Interviewer: The target is a DUF3293 domain-containing protein from Pseudoroseomonas.

Target sequence: MHSACTPFLEIYRATLYHVTNPPYCLTIRLDGRRHPGLDRLLGRHGARRAVFITAWNPWSRAAGLAANRRAQARLRARLREAPGLRVLRGFGAWPEAPEKGEESLLALGLDAEAGAALGRAFRQNAVVVLRRGAPAALLCLR

Starting minibinder: MDEDDIIDIMRDRLGDMNREEMESILFYLEWARDWDDDDDDDDDGDYDDVIISLLELYLRIRK

Predicted complex (target, then binder):
Amino acid sequence: MHSACTPFLEIYRATLYHVTNPPYCLTIRLDGRRHPGLDRLLGRHGARRAVFITAWNPWSRAAGLAANRRAQARLRARLREAPGLRVLRGFGAWPEAPEKGEESLLALGLDAEAGAALGRAFRQNAVVVLRRGAPAALLCLR
Amino acid sequence: MDEDDIIDIMRDRLGDMNREEMESILFYLEWARDWDDDDDDDDDGDYDDVIISLLELYLRIRK
Repeated sequence: MHSACTPFLEIYRATLYHVTNPPYCLTIRLDGRRHPGLDRLLGRHGARRAVFITAWNPWSRAAGLAANRRAQARLRARLREAPGLRVLRGFGAWPEAPEKGEESLLALGLDAEAGAALGRAFRQNAVVVLRRGAPAALLCLR
Repeated sequence: MDEDDIIDIMRDRLGDMNREEMESILFYLEWARDWDDDDDDDDDGDYDDVIISLLELYLRIRK
């Protein structure tokens, strides 16, 4: 089984997936545990699912800040065009190299299939899929 | 919901975070502040300074 995710799995699983959109400030981890704060956030918005997604660093290759910011703006616009989605600010941070953090979005109401399609459209190797009451899961896109 | 209510909710949420998580968020928010974005369409950049101030307070207290 050869996936484009394979070289990055250790990094993805060690990454802290932060939501920093007031009034919410919380961290999601790929640790096999439920996240009660995330469950409360999802419940507050009537959402059963969410996807944590970025447009930064296509194919997990470092890109320039301006290019990353432009790609993220396009992703944000695509998500805000979808009726019924709520989009919150976040970022992914690898603790061993904090300066390599990636601006990210938590899309409430976005299901895993649609999140995967968007992740592929924005040349990402993976997205994090979330379901109320369940541990966060990494979804490899290629 | 007014600003004081937002601050109170944020303080409850930060109380549940560990130091590693708080330091990670603080680093990112301070780093992102330096990106010099002239775009007025920042969703809630006004609140980043509030988060930073709360994180700095919590990290000082919870040595």

Designer: All structures and effects on binding here are computed, not measured in an experiment.

Interviewer: The first candidate makes M1L and D42N in the binder. What happens?

Designer: Predicted affinity holds about level. Both positions lie in loops, and neither touches the target consistently before or after. The starting design remains the reference, our running best.

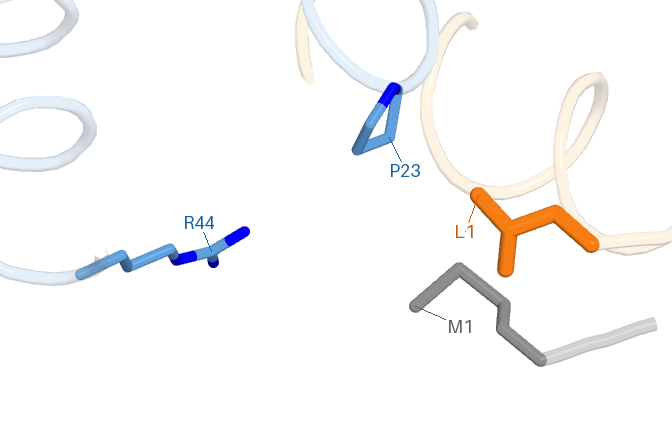
M1L near target P23 and R44, with the old side chain gray, the new one orange and target residues blue. Only one of the repeated predictions is pictured each time, with dashes for its possible hydrogen bonds; the text goes by what most predictions agree on, which may be fewer bonds.

Interviewer: What about D42T?

Designer: Predicted affinity is essentially unchanged. Threonine removes a negative charge but, like aspartate, finds no lasting partner on the target.

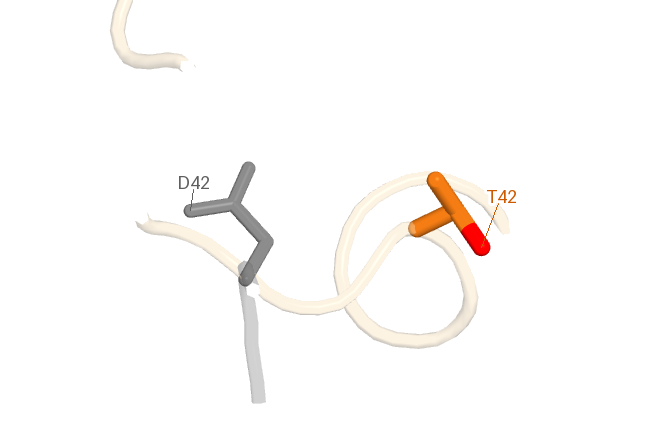
D42T, with the old binder laid onto the new pose and no target residue close enough to draw.

Interviewer: And L14F, in the first helix?

Designer: It makes no real difference to predicted affinity. Leucine and phenylalanine both rest against target C25, so the larger ring seems to fit without adding anything.

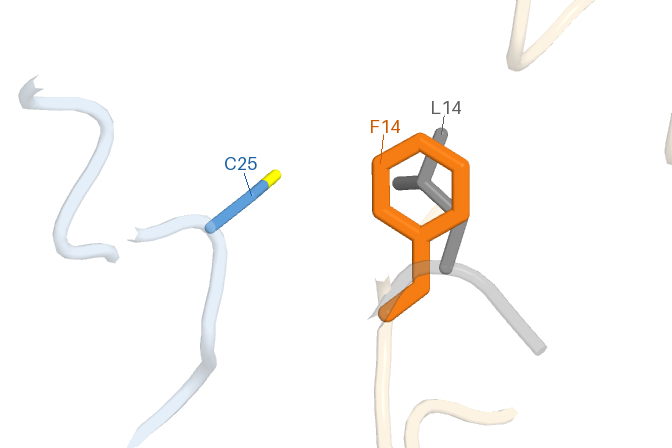
L14F beside target C25.

Interviewer: How do R13I and Y28E fare together?

Designer: Predicted affinity falls sharply, and the binder has no reliable placement. Binder R13 sits near the like-charged target R40, while Y28, in the second helix, lies against target F91. Putting a charge against that aromatic ring may be costly, though either substitution could be responsible.

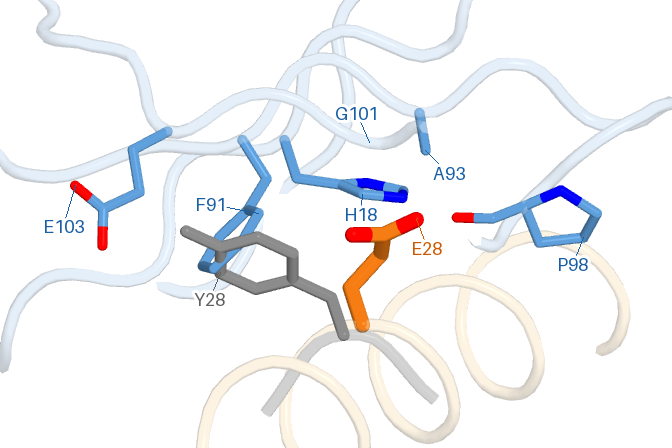
Y28E with target H18, F91, A93 and E103.

Interviewer: Next come E21W, I25A and D42S.

Designer: They bring a large fall in predicted affinity and an uncertain pose. Binder E21 forms a salt bridge with target R29, and I25 covers target H18, T20 and F91. Tryptophan cannot make that bridge and alanine fills less space, so both are suspects.

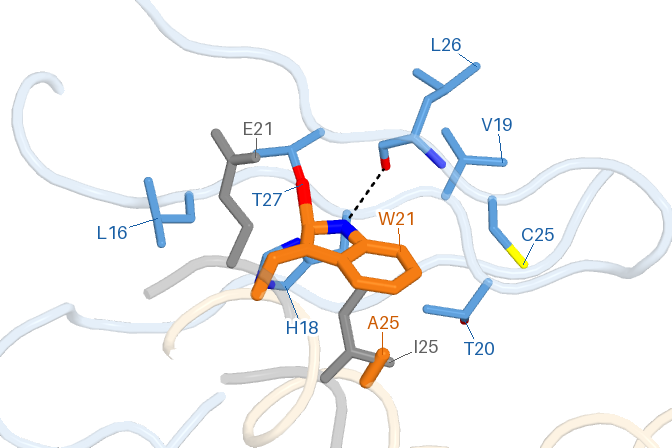
E21W and I25A with target L16, H18, T20 and T27.

Interviewer: What of E20Y, E21D and W35S?

Designer: Predicted affinity falls. Binder D21 preserves the bridge to target R29, whereas Y20 gives up its own, keeping target L16 and adding P95. Serine abandons the tryptophan's contacts with target W56, L65 and R69. Either loss could contribute.

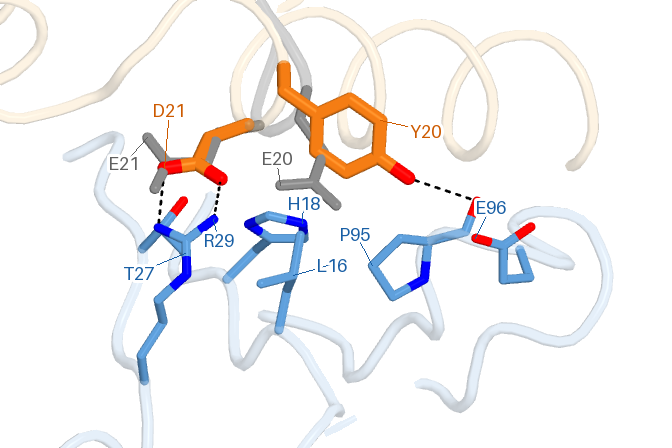
E21D and E20Y with target L16, T27, R29 and P95.

Interviewer: Suppose we pair Y28R with I51V?

Designer: The pair lowers predicted affinity and leaves the pose in doubt. Arginine would bring a charge to target F91, while valine shortens a third-helix side chain that meets target P22. Their effects cannot be separated.

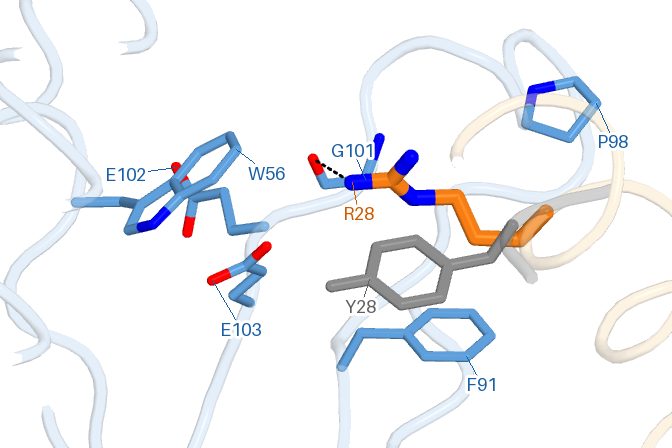
Y28R with target W56, F91 and E103.

Interviewer: And Y28R with E21M and D42I?

Designer: Here predicted affinity falls steeply, with no dependable pose. Besides the change facing target F91, methionine removes the charge that pairs with target R29, plausibly adding to the cost.

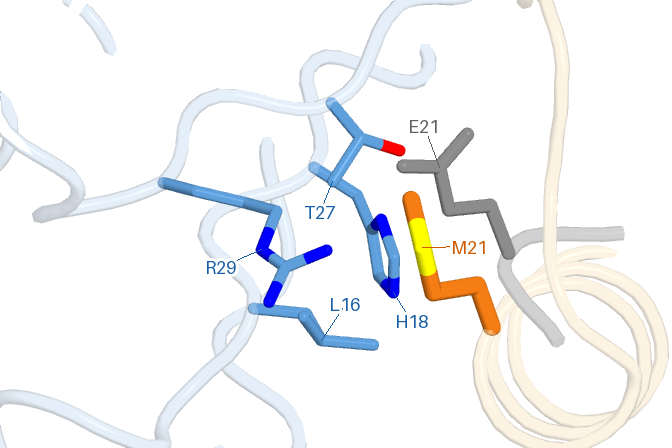
E21M with target L16, H18, T27 and R29.

Interviewer: How about R13Q, D44F and Y47F?

Designer: Predicted affinity rises, and this candidate becomes the reference. Glutamine removes the positive charge near target R40, lies along target Y24, C25 and L26, and hydrogen-bonds to the C25 backbone. Binder position 44 leaves target R89 and only grazes N21, while F47 retains the contact with target P22. Binder I6 and I9 also gain contacts. Glutamine offers the clearest explanation, but it is not tested alone.

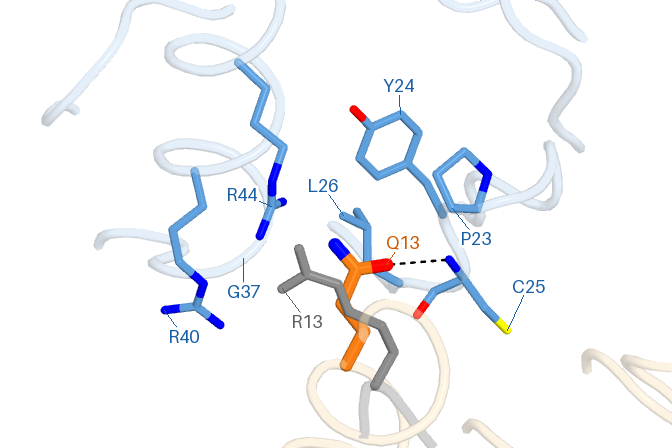
R13Q with target Y24, C25, L26 and R40.

Interviewer: With those carried forward, what does F27W do?

Designer: Predicted affinity stays about the same. Either ring leans on target loop residues P98 and E99. Binder W35 adds a contact with target E103, without evident benefit.

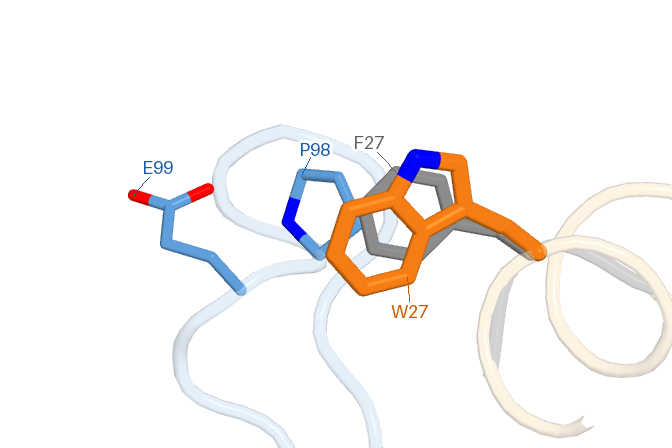
F27W beside target P98 and E99.

Interviewer: What follows from I6Y, M10L and Y28N?

Designer: There is no appreciable shift in predicted affinity. Binder positions 6 and 10 still meet target P23, and asparagine still touches target F91. Binder A32 gains contact with that ring as I25 loses it. So position 28 can do without an aromatic, at least in this combination.

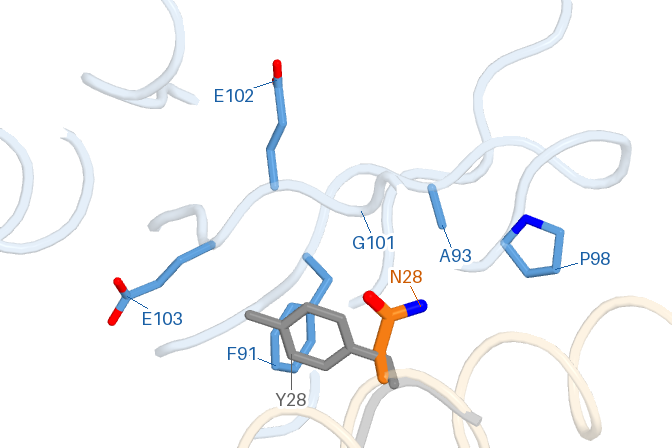
Y28N with target F91, A93 and E103.

Interviewer: Now take I25R, F27L and D48L.

Designer: Predicted affinity falls a long way, and the pose becomes unreliable. Arginine would push a long, charged chain toward target H18, T20, C25 and F91. That looks unfavorable, but binder D48's bridge to target R89 also goes, as does the ring beside target P98.

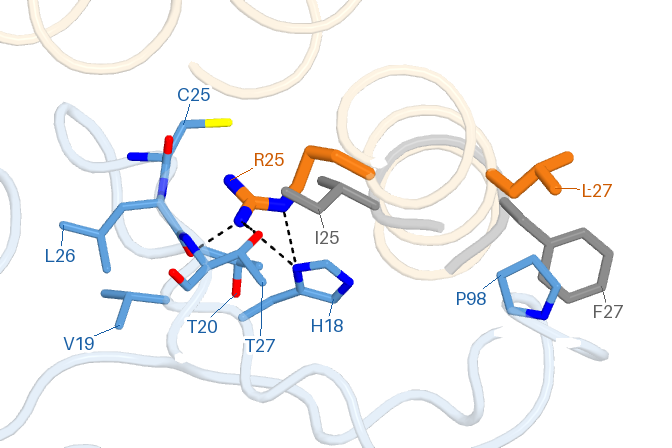
I25R and F27L with target H18, T20, C25 and P98.

Interviewer: And W35V by itself?

Designer: This lowers predicted affinity. Tryptophan spans target W56, L65 and R69, whereas valine merely brushes R69. It is probably too short to cover that surface.

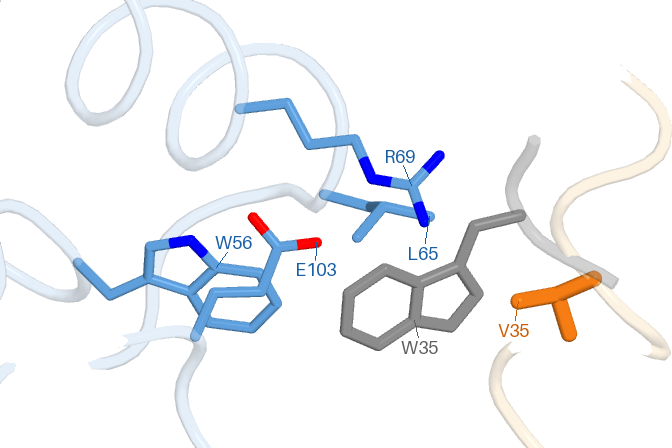
W35V with target W56, L65, R69 and E103.

Interviewer: What comes of I9F and F27G?

Designer: Predicted affinity rises, giving a new reference with both substitutions. Binder F9 keeps target P23 and Y24 but loses R44, and glycine hardly reaches target P98. Meanwhile, binder Q13 gains a hydrogen bond to the target P23 backbone, and binder M17 and S24 meet target L26 and P95, respectively. Other contacts disappear, including binder D12's bridge to target R40. The binder may settle better overall, but neither substitution can claim the credit.

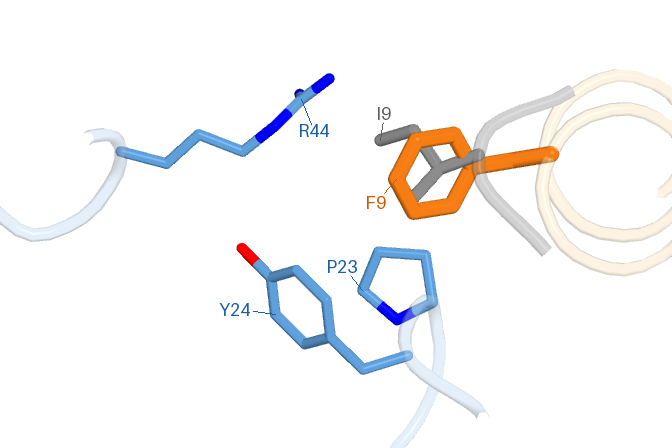
I9F with target P23, Y24 and R44.

Interviewer: How do I25H, D38G and I61A compare?

Designer: Predicted affinity falls. Histidine keeps target H18 and F91, adds T20 and hydrogen-bonds to H18, but binder M17 loses target C25 and L26. Binder positions 38 and 61 make no persistent contact in either form.

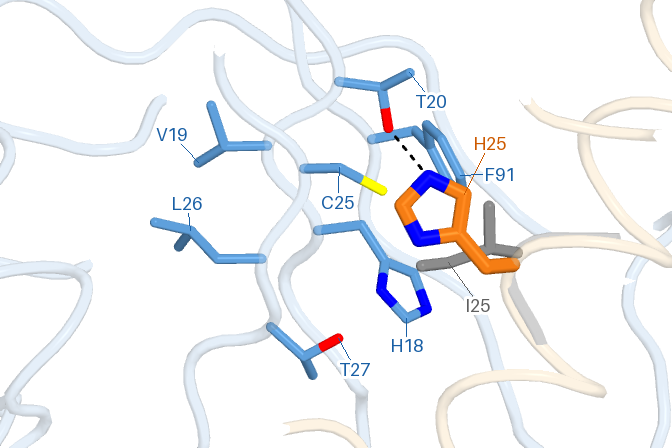
I25H, from the combined candidate, with target H18, T20 and F91.

Interviewer: What does I25H do alone?

Designer: It is enough to make predicted affinity fall. The hydrogen bond to target H18 forms again, while binder M17 loses target L26, and binder E20 and S24 lose target P95. A polar ring may be costly to bury here, or may displace its neighbors.

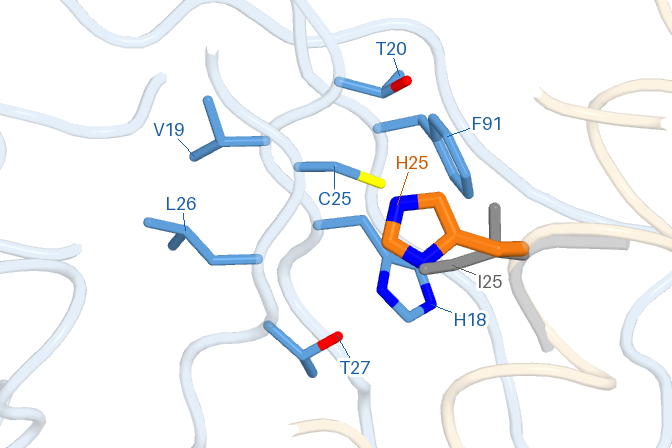
I25H alone, with target H18, T20, C25 and F91.

Interviewer: And I6P, N18D and W35M?

Designer: Predicted affinity barely moves. Proline loses a faint contact with target P22 and P23, while binder D18 gains a salt bridge to target R29. Methionine keeps only target L65 from the tryptophan's patch. Its reach may serve better than valine's, or the new bridge may offset a loss.

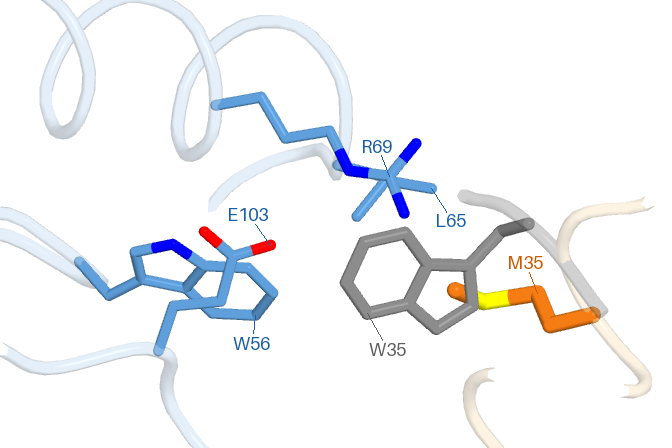
W35M with target W56, L65, R69 and E103.

Interviewer: What is the effect of F9M?

Designer: Predicted affinity rises, and the reference now carries M9. It stays on target P23 but releases Y24. Binder M10 gains target P22 and P23, and binder D38 bridges to target R69. Perhaps the flexible chain lets the first helix sit more comfortably.

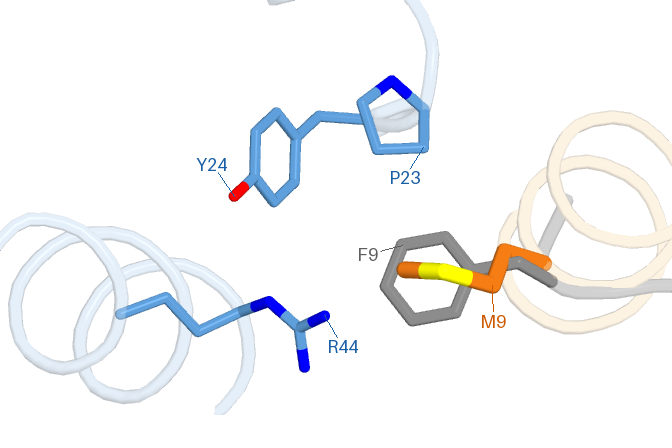
F9M with target P23, Y24 and R44.

Interviewer: And I25Q?

Designer: Predicted affinity falls, although glutamine hydrogen-bonds to target H18 and T20 and still touches F91. Binder M17 loses target L26, S24 loses target P95, and D36 loses its bridge to target R89. As with histidine, the new bonding apparently does not repay replacing a nonpolar side chain.

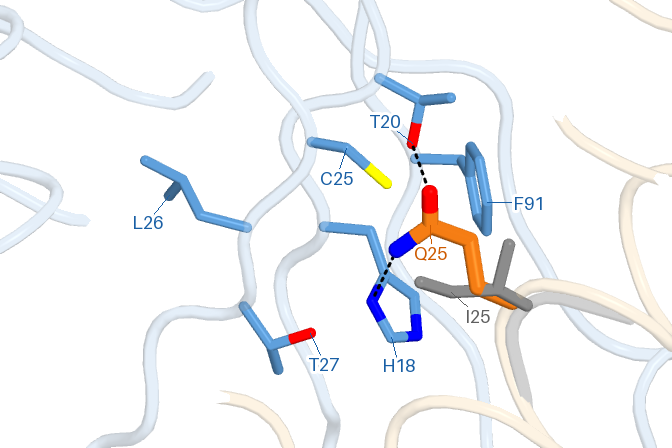
I25Q with target H18, T20 and F91.

Interviewer: Which design is best overall?

Designer: The F9M candidate, which differs from the start by I9M, R13Q, F27G, D44F and Y47F. Its predicted affinity is far higher, and its interface is modelled with confidence.

Final sequence: MDEDDIIDMMRDQLGDMNREEMESILGYLEWARDWDDDDDDDDFGDFDDVIISLLELYLRIRK

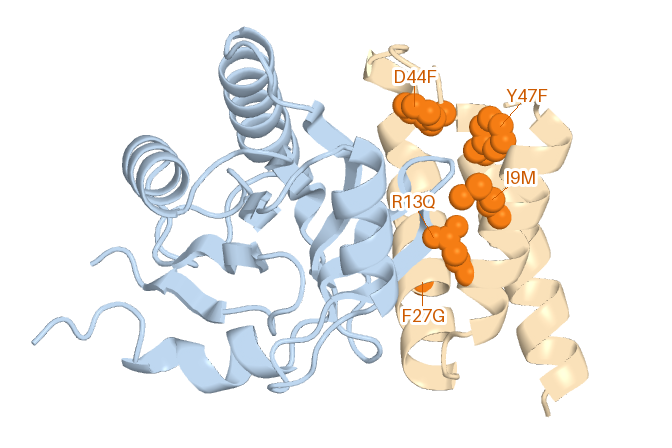
The final complex, with the target pale blue, the binder pale orange and side chains that differ from the start as orange spheres.

Interviewer: What does this target want from a binder?

Designer: The predictions favor nonpolar coverage of target P22, P23 and C25, supplied by binder M9, M10, L14, M17, F44, F47 and I51. Methionine does better than phenylalanine at binder position 9. At 13, they favor neutral glutamine bonding to the target backbone, though that evidence comes from a combination.

Along the second helix, they favor isoleucine at 25 against target H18 and F91, and a long hydrophobic side chain at 35, with tryptophan covering target W56, L65 and R69. Acids at binder positions 20 and 21 pair with target R29 and seem worth keeping. Binder position 27 needs no ring, and 42 appears to matter little.

They argue against polar replacements at binder position 25, even ones that add hydrogen bonds, and against short side chains at 35. Charge at 28, facing target F91, also looks risky, although it is only tried alongside other substitutions.